# Fitting a minibinder to a bacterial dehydratase

The only tryptophan in the target, a bacterial dehydratase, lay on a strand whose backbone edge was open to pairing with another protein. Neighboring helices extended the site with a largely nonpolar surface, and an 85-residue minibinder was modelled against both features. All structures and binding changes described here came from computational prediction, and none was measured.

Target sequence: MSRALQVGQELEALTPGPVTRTQLALFAGASGDHNPIHIDLDFARAAGMEDVIAHGMLSMAYVGRMLTDAVPIGNLLEWEVRFVAITPVHARPTCRGTVTAIEDDIATIDVRVVLEDGTTTLTGTAKVLVA

Starting binder sequence: LSRLLIVAAILYAILRAFQQGDPAAADAAFDALVRQTGDPEQVARLRRELAERGDHSEATYRFDGVDIEARVSPDGVTVRARFDR

A model of the two together, with the target as the first chain:
Amino acid sequence: MSRALQVGQELEALTPGPVTRTQLALFAGASGDHNPIHIDLDFARAAGMEDVIAHGMLSMAYVGRMLTDAVPIGNLLEWEVRFVAITPVHARPTCRGTVTAIEDDIATIDVRVVLEDGTTTLTGTAKVLVA
Amino acid sequence: LSRLLIVAAILYAILRAFQQGDPAAADAAFDALVRQTGDPEQVARLRRELAERGDHSEATYRFDGVDIEARVSPDGVTVRARFDR
Repeated sequence: MSRALQVGQELEALTPGPVTRTQLALFAGASGDHNPIHIDLDFARAAGMEDVIAHGMLSMAYVGRMLTDAVPIGNLLEWEVRFVAITPVHARPTCRGTVTAIEDDIATIDVRVVLEDGTTTLTGTAKVLVA
Repeated sequence: LSRLLIVAAILYAILRAFQQGDPAAADAAFDALVRQTGDPEQVARLRRELAERGDHSEATYRFDGVDIEARVSPDGVTVRARFDR
């Protein structure tokens, strides 16, 4: 519950399981982002990748899900992210968040996504209303 | 995954398509926005607004009582949500 947030608190981590080709296909259809780097193995290899890669916005969405598991969606004021590394298909991401400040009933949460191999793929901050 | 998060992802795809000058990608993302929100008039208005602007770094779209703003930077995105009743 958002009223229980404290500076230094770690949110419950979100581990959505491996990124699968089916998930990427469904996300491509839902988002309208049909870039072949996410879909077509031959295209991905011609572009220098070993395999297709996930949409950056998929990781943004996982962070959004972690945040709305911790606070009501109406309290989520903004989140800003930077895409700092690619997520290969079959990678296993973990979303984490740390409350770094609470000021004027607004908590700042540092967010990140880290793959099982230790690679950070996304960093950012969220601002949530606490009452 | 909430429909609001999907709409934000679509706005990102639209903005990137305009920045890259890719009309087929823009059409696919606008079609997705119509499918997800059921509001072809607002989507058509957004298409016209973006076609007239030279700056494609941000867009706002109203869905389900929420104004969703996406702002795209070279390496990331900011999403803001403003709820009303």

In the starting complex, the binder's first helix lay across target Phe27, Met57 and Trp79, while its second helix approached the stretch from target Gly29 to Gly32. Its third strand and the preceding loop formed backbone hydrogen bonds along the target strand from Leu77 to Phe83. Each variant below carried one swap in the binder and was compared with the incumbent, the best design up to that point.

## 1. I10G

Ile10, in the binder's first helix, rested against target Ser31. Swapping it for glycine was predicted to impair binding, and the starting design remained the incumbent. Gly10 only grazed Ser31, although binder Ala9 gained a contact with target Phe27. The lost packing probably mattered, as may glycine's tendency to loosen a helix.

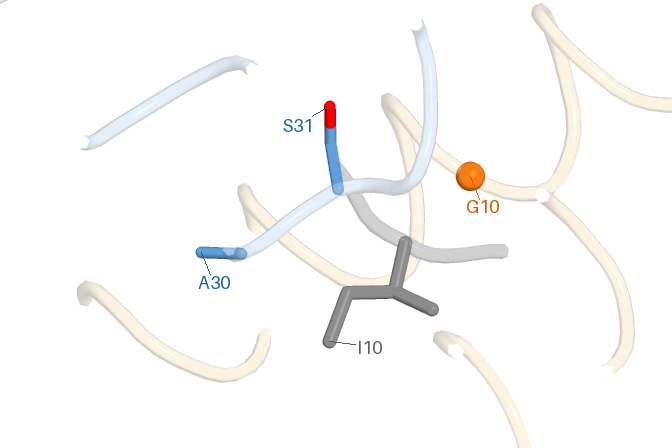
The I10G swap beside target Ala30 and Ser31, with the old side chain in gray, the new residue in orange and target residues in blue. Throughout, dashed lines are the polar contacts of just the one model drawn; the text goes by what most predictions agree on, which may be fewer bonds.

## 2. S73A

Binder Ser73, a loop residue in faint contact with target Arg82, became alanine. Predicted binding was essentially unchanged, so the swap was not kept. Ala73 had no lasting contact with the target, while binder Leu4 picked up target Ile73. The serine hydroxyl apparently contributed little.

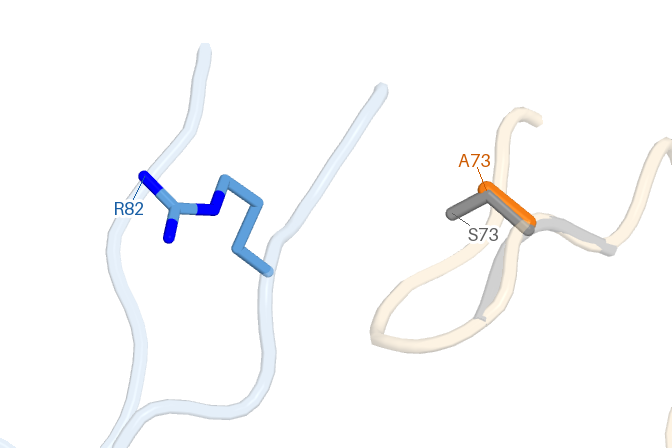
The S73A swap, shown with target Arg82.

## 3. L1I

At the binder's amino terminus, Leu1 lay against target Arg65. The isoleucine variant came out level in the prediction, and the incumbent stayed. Ile1 met target Ala61 and Tyr62 instead, and binder Leu4 gained target Ile73. A flexible chain end could plausibly trade one patch of the target helix for another at little cost.

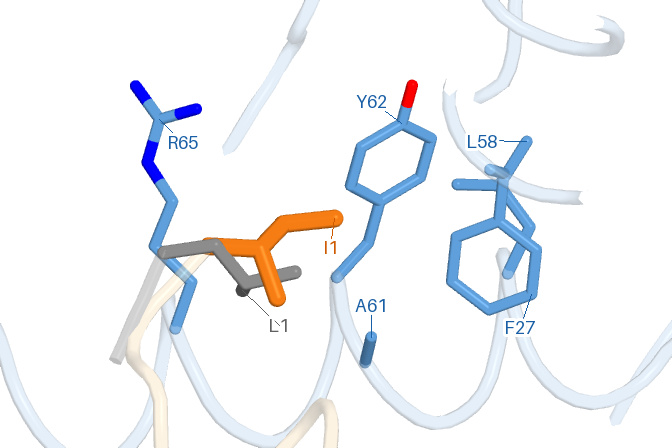
The L1I swap among target Phe27, Leu58, Ala61, Tyr62 and Arg65.

## 4. Q36R

Gln36, in the binder's second helix, just reached target Ala30. Arginine in its place was expected to reduce affinity sharply and was rejected. Arg36 actually made fuller contact with Ala30, so the contacts did not explain the loss. A long, positively charged side chain may have been poorly suited to this edge of the site.

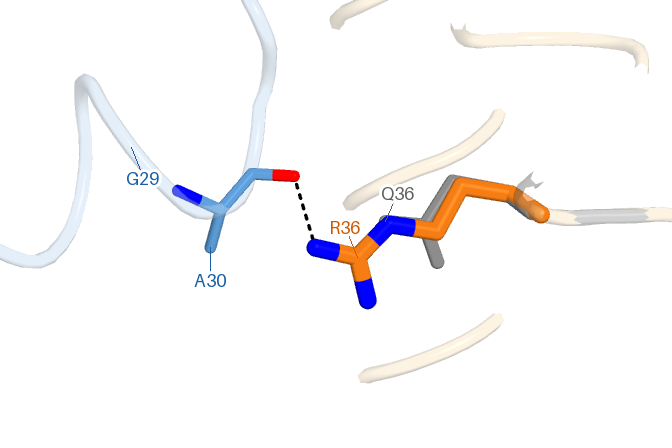
The Q36R swap near target Gly29 and Ala30, with the old binder laid onto the new pose.

## 5. A29Q

Earlier in the same helix, binder Ala29 brushed target Gly32. A swap to glutamine was computed to be strongly unfavorable, and alanine stayed. Gln29 pressed against Gly32 and formed a hydrogen bond to its backbone, but binder Phe83 lost its contact with target Gly74. The longer side chain may have strained the overall fit, and a new hydrogen bond need not repay the cost of taking an amide out of water.

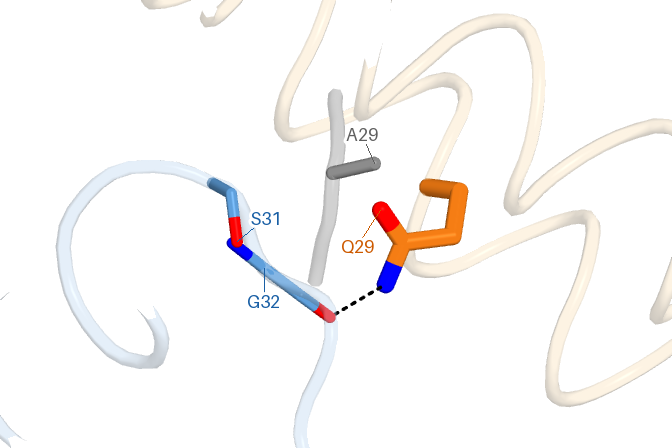
The A29Q swap beside target Ser31 and Gly32.

## 6. A32L

Ala32, also in the binder's second helix, lightly touched target Gly29, Ala30, Ser31 and Gly32. With leucine there, the variant came out far behind in the prediction and was dropped.

The binder shifted, leaving Leu32 skimming only Ser31 and Gly32. Binder Tyr12 lost target Met57 and Phe83, and binder Arg35 lost its hydrogen bond to the backbone of target Gly29. New contacts from binder Leu1, Leu5 and Val77 evidently did not compensate. There seemed to be too little room for leucine in the original pose.

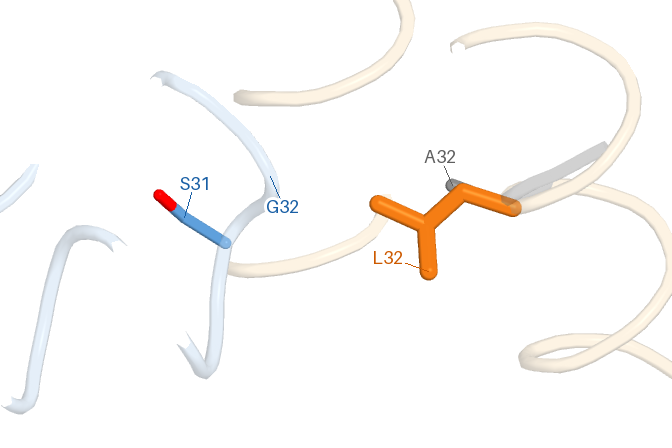
The A32L swap near target Ser31 and Gly32, with the old binder superimposed on the new pose.

## 7. A9S

In the first helix, binder Ala9 sat against target Met57. Serine at this position was expected to reduce affinity, leaving the incumbent in place. Ser9 kept the Met57 contact, which suggested a problem of polarity: a hydroxyl beside methionine may give up water without finding a good replacement partner.

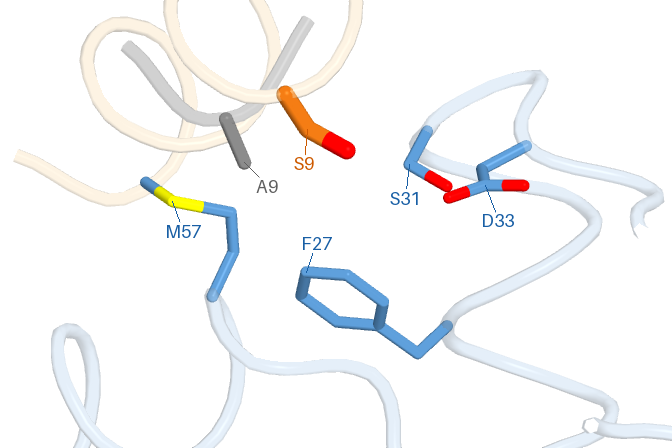
The A9S swap among target Phe27, Ser31, Asp33 and Met57.

## 8. A32D

Aspartate replaced binder Ala32, the second-helix residue that skimmed target Gly29 through Gly32. This swap was predicted to impair binding and was not retained.

The pose shifted, and Asp32 kept only a glancing contact with Gly32. Binder Ile10 left target Ser31, and binder Tyr12 left target Met57 and Phe83, although binder Leu1 and Leu5 found new packing. Since both a nonpolar and an acidic replacement displaced the binder, size was the likely shared cause.

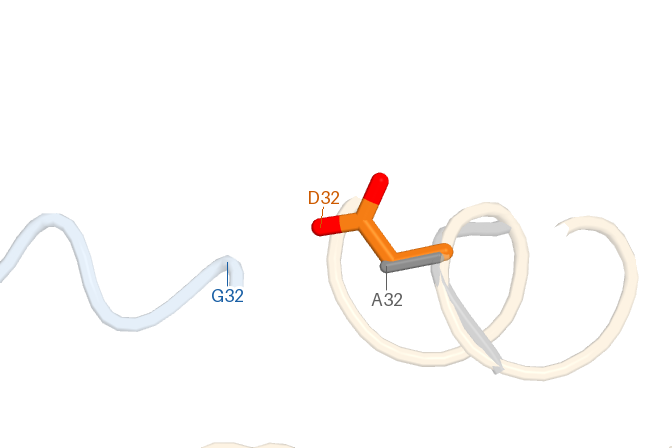
The A32D swap beside target Gly32, with the old binder laid onto the new pose.

## 9. A29G

Glycine took the place of binder Ala29, in light contact with target Gly32 from the second helix. The swap was computed to be about neutral, and the incumbent stood. Gly29 touched Gly32 just as lightly. Taken with the glutamine variant, this suggested that the methyl group was dispensable but extra bulk was costly.

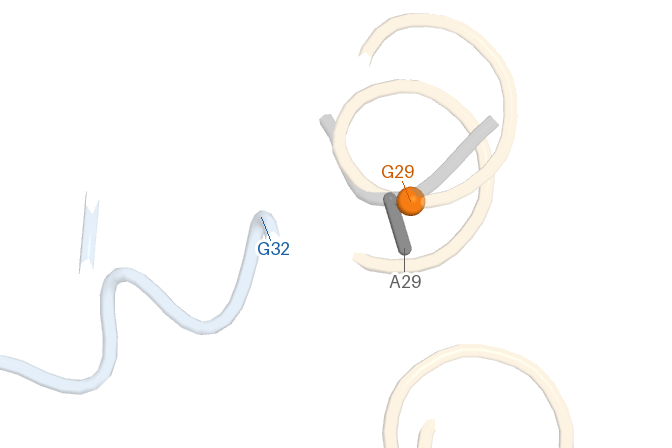
The A29G swap, shown with target Gly32.

## 10. Q36K

Binder Gln36, at the fringe of target Ala30, was changed to lysine. The variant came out behind in the prediction, so glutamine remained. Lys36 made no persistent target contact. Arginine had increased contact here and lysine had lost it, which made their shared positive charge or length a more plausible cause than packing, though no repelling partner was evident.

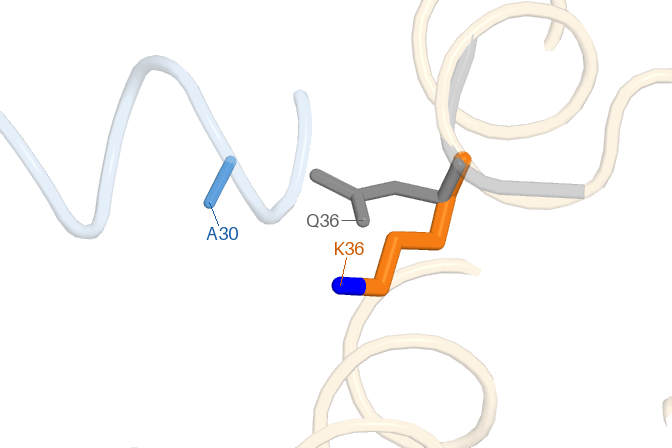
The Q36K swap, shown with target Ala30.

## 11. A13D

Ala13, in the binder's first helix, lay just within reach of target Ser31 and Asp33. Aspartate there was predicted to impair binding severely and was discarded.

Asp13 brought a negative charge close to target Asp33, and the binder moved. Binder Ile10 lost target Ser31 and binder Tyr12 lost target Met57 and Phe83, while binder Leu1, Leu5 and Ile6 gained contacts. Repulsion between the carboxylates probably pushed this part of the helix away.

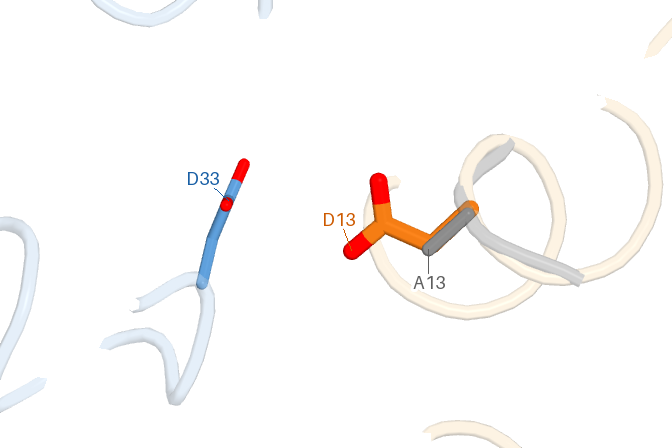
The A13D swap beside target Asp33, with the old binder overlaid on the new pose.

## 12. L5V

From the first helix, binder Leu5 nestled against target Gly64 and Trp79. Shortening it to valine was computed to be unfavorable, and leucine was kept. Val5 held on to Trp79 but exchanged Gly64 for target Met57, Met60 and Ala61. Its shorter reach may have filled the space less well, and its branching next to the backbone generally suits helices less.

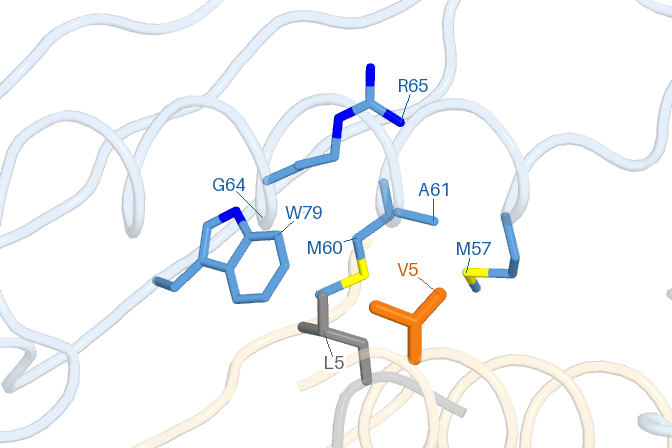
The L5V swap among target Met57, Met60, Ala61, Gly64, Arg65 and Trp79.

## 13. A9L

Binder Ala9, the first-helix neighbor of target Met57, was enlarged to leucine. The change was expected to reduce affinity and was not carried forward.

Leu9 reached target Phe27, Met57, Met60 and Ala61. Binder Leu4 and Leu5 gained target Ile73 and binder Ala13 gained Met57, while binder Ile6 lost target Ala30. These mostly richer contacts did not readily explain the result. Together with the serine variant, it suggested a snug space suited to a side chain both small and nonpolar.

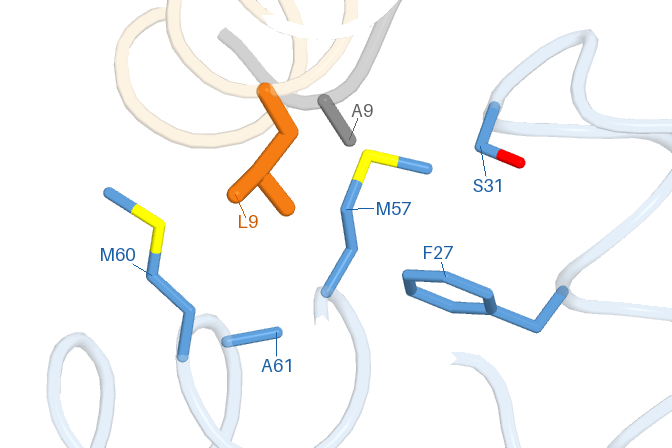
The A9L swap among target Phe27, Ser31, Met57, Met60 and Ala61.

## 14. V34A

Val34, in the binder's second helix, had no consistent contact with the target. Trimming it to alanine left predicted affinity about where it was, and the incumbent continued. Ala34 likewise stayed clear of the target, which probably explained the indifference. Binder Leu4 again gained target Ile73 without evident benefit.

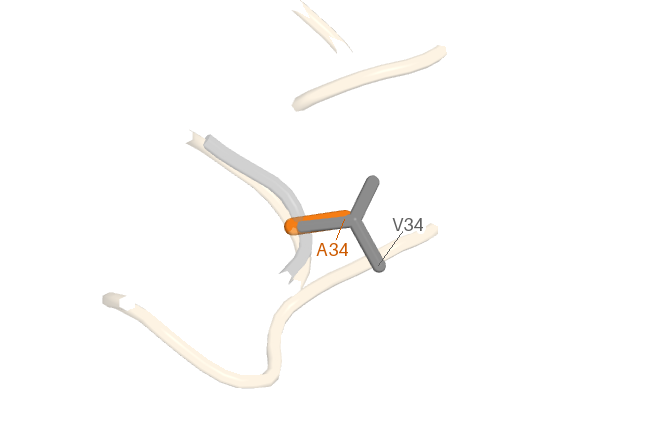
The V34A swap, with no target residue close enough to be drawn.

## 15. A8P

Proline replaced Ala8, a residue in the binder's first helix that grazed target Met57. The swap was predicted to improve binding, and this variant became the incumbent.

Pro8 itself still only grazed Met57, but its neighbors gained packing: binder Leu4 with target Ile73, binder Ile6 with target Ser31, and binder Ala9 with target Phe27. Proline lacks a backbone amide hydrogen and often disrupts helices. Here it may have bent or repositioned the helix enough to seat the surrounding side chains better.

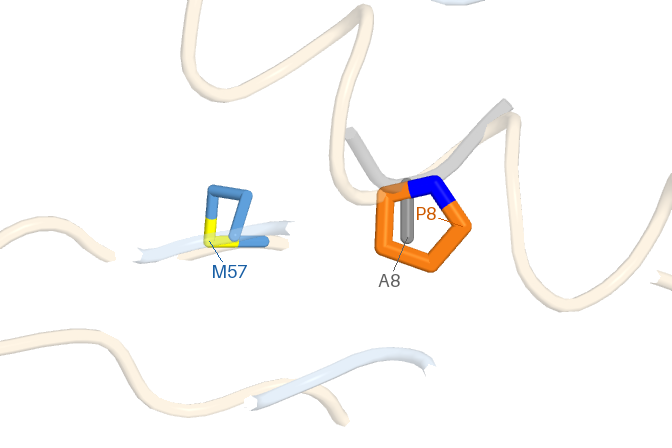
The A8P swap beside target Met57.

## 16. V77R

In the incumbent carrying Pro8, binder Val77 occupied the loop before the third strand. It lay against target Met57, Met60 and Phe83 and shared a backbone hydrogen bond with target Val81. The arginine variant came out ahead in the prediction, making A8P + V77R the incumbent.

Arg77 paired through its backbone with target Phe83, while binder Val79 took over the bond to Val81 and the packing on Met57 and Phe83. This pattern indicated that the binder strand had slid by two residues. Binder Ile6 lost target Phe27 and Ser31, binder Asp75 no longer packed against target Arg82, and Arg77 lay near that same positively charged residue. The predicted gain therefore probably came from the new strand alignment rather than from any attraction of the arginine side chain.

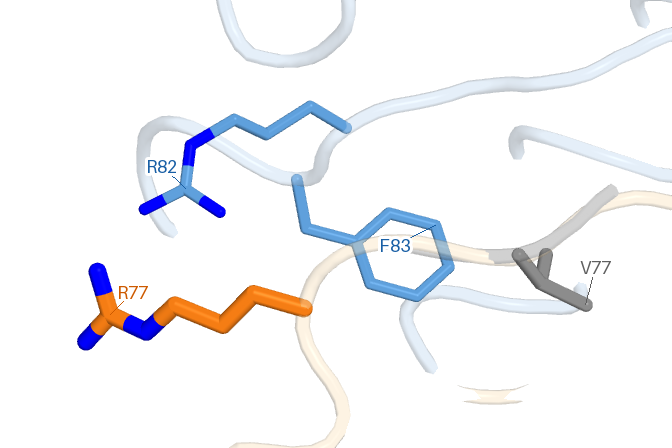
The V77R swap near target Arg82 and Phe83, with the old binder laid onto the new pose.

## 17. R82M

On the realigned third strand, binder Arg82 lay against target Glu78 and formed a salt bridge with it. Methionine was computed to make no appreciable difference, so arginine stayed. Met82 preserved the packing without the charge pair. The salt bridge apparently added little, as is common where water competes for both charges.

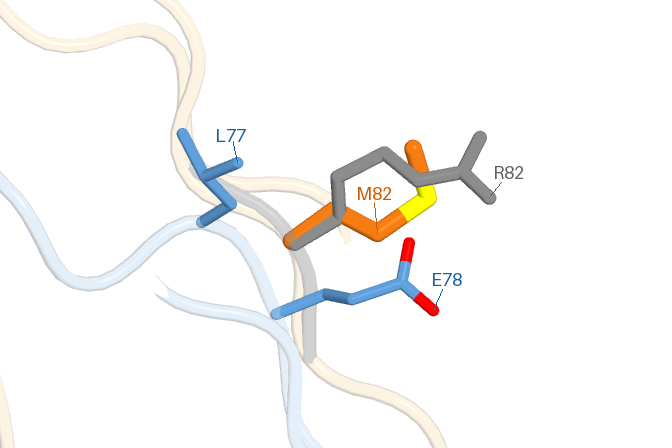
The R82M swap beside target Leu77 and Glu78.

## 18. A81V

Binder Ala81, in the third strand, met target Trp79 through both packing and a backbone hydrogen bond. The valine variant came out about even in the prediction and was not adopted. Val81 retained both interactions and also reached target Met60. The position seemed to have room for the larger side chain without needing it.

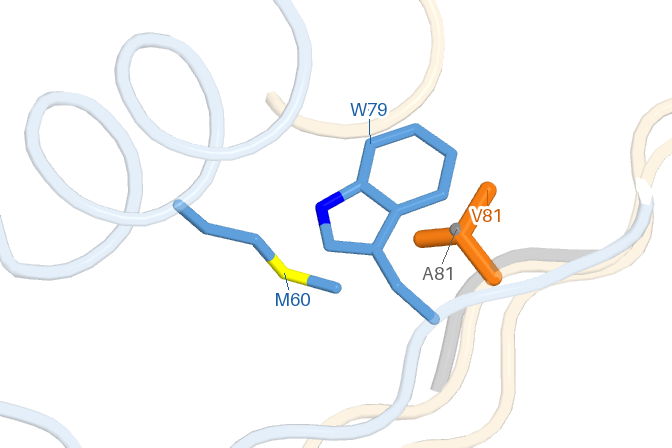
The A81V swap beside target Met60 and Trp79.

## The resulting design

The best design overall was A8P + V77R. It came out far ahead of the starting binder in the prediction, and its interface was modelled with confidence.

Final binder sequence: LSRLLIVPAILYAILRAFQQGDPAAADAAFDALVRQTGDPEQVARLRRELAERGDHSEATYRFDGVDIEARVSPDGRTVRARFDR

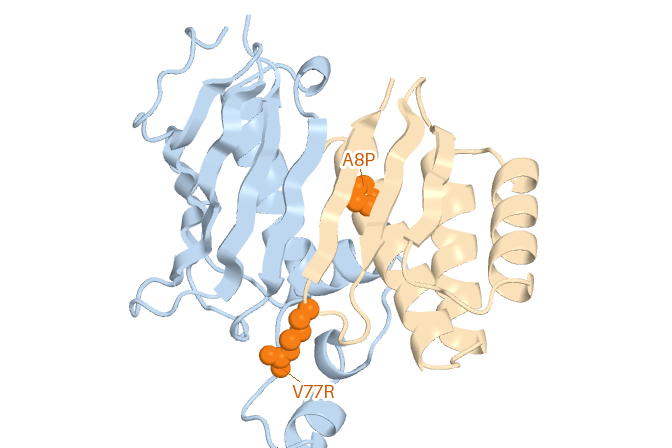
The whole final complex, with the target in pale blue, the binder in pale orange and the side chains changed by A8P + V77R as orange spheres.

## What this target wanted from a binder

The predictions favored a paired strand beside a closely seated, nonpolar helix. In the preferred alignment, binder Arg77, Val79, Ala81 and Phe83 formed backbone hydrogen bonds with target Phe83, Val81, Trp79 and Leu77, respectively. Both alignments put a valine against target Met57, Met60 and Phe83, suggesting that this patch called for a compact hydrophobic side chain. Binder position 81 accepted alanine or valine, and position 82 did not need its charge.

Along the binder's first helix, the predictions favored leucine over valine at position 5, a small nonpolar alanine at 9 and isoleucine over glycine at 10. Proline at 8 appeared to help through its neighbors. Binder Tyr12 seemed worth keeping against target Met57 and Phe83, since every variant that lost those contacts was computed to be unfavorable.

Near target Gly29 to Asp33, the predictions favored small binder residues: alanine or glycine at 29, and alanine at 13 and 32. They argued against added bulk at binder positions 9, 29 and 32, a hydroxyl at 9, a long positive side chain at 36, and an acid at 13 facing target Asp33.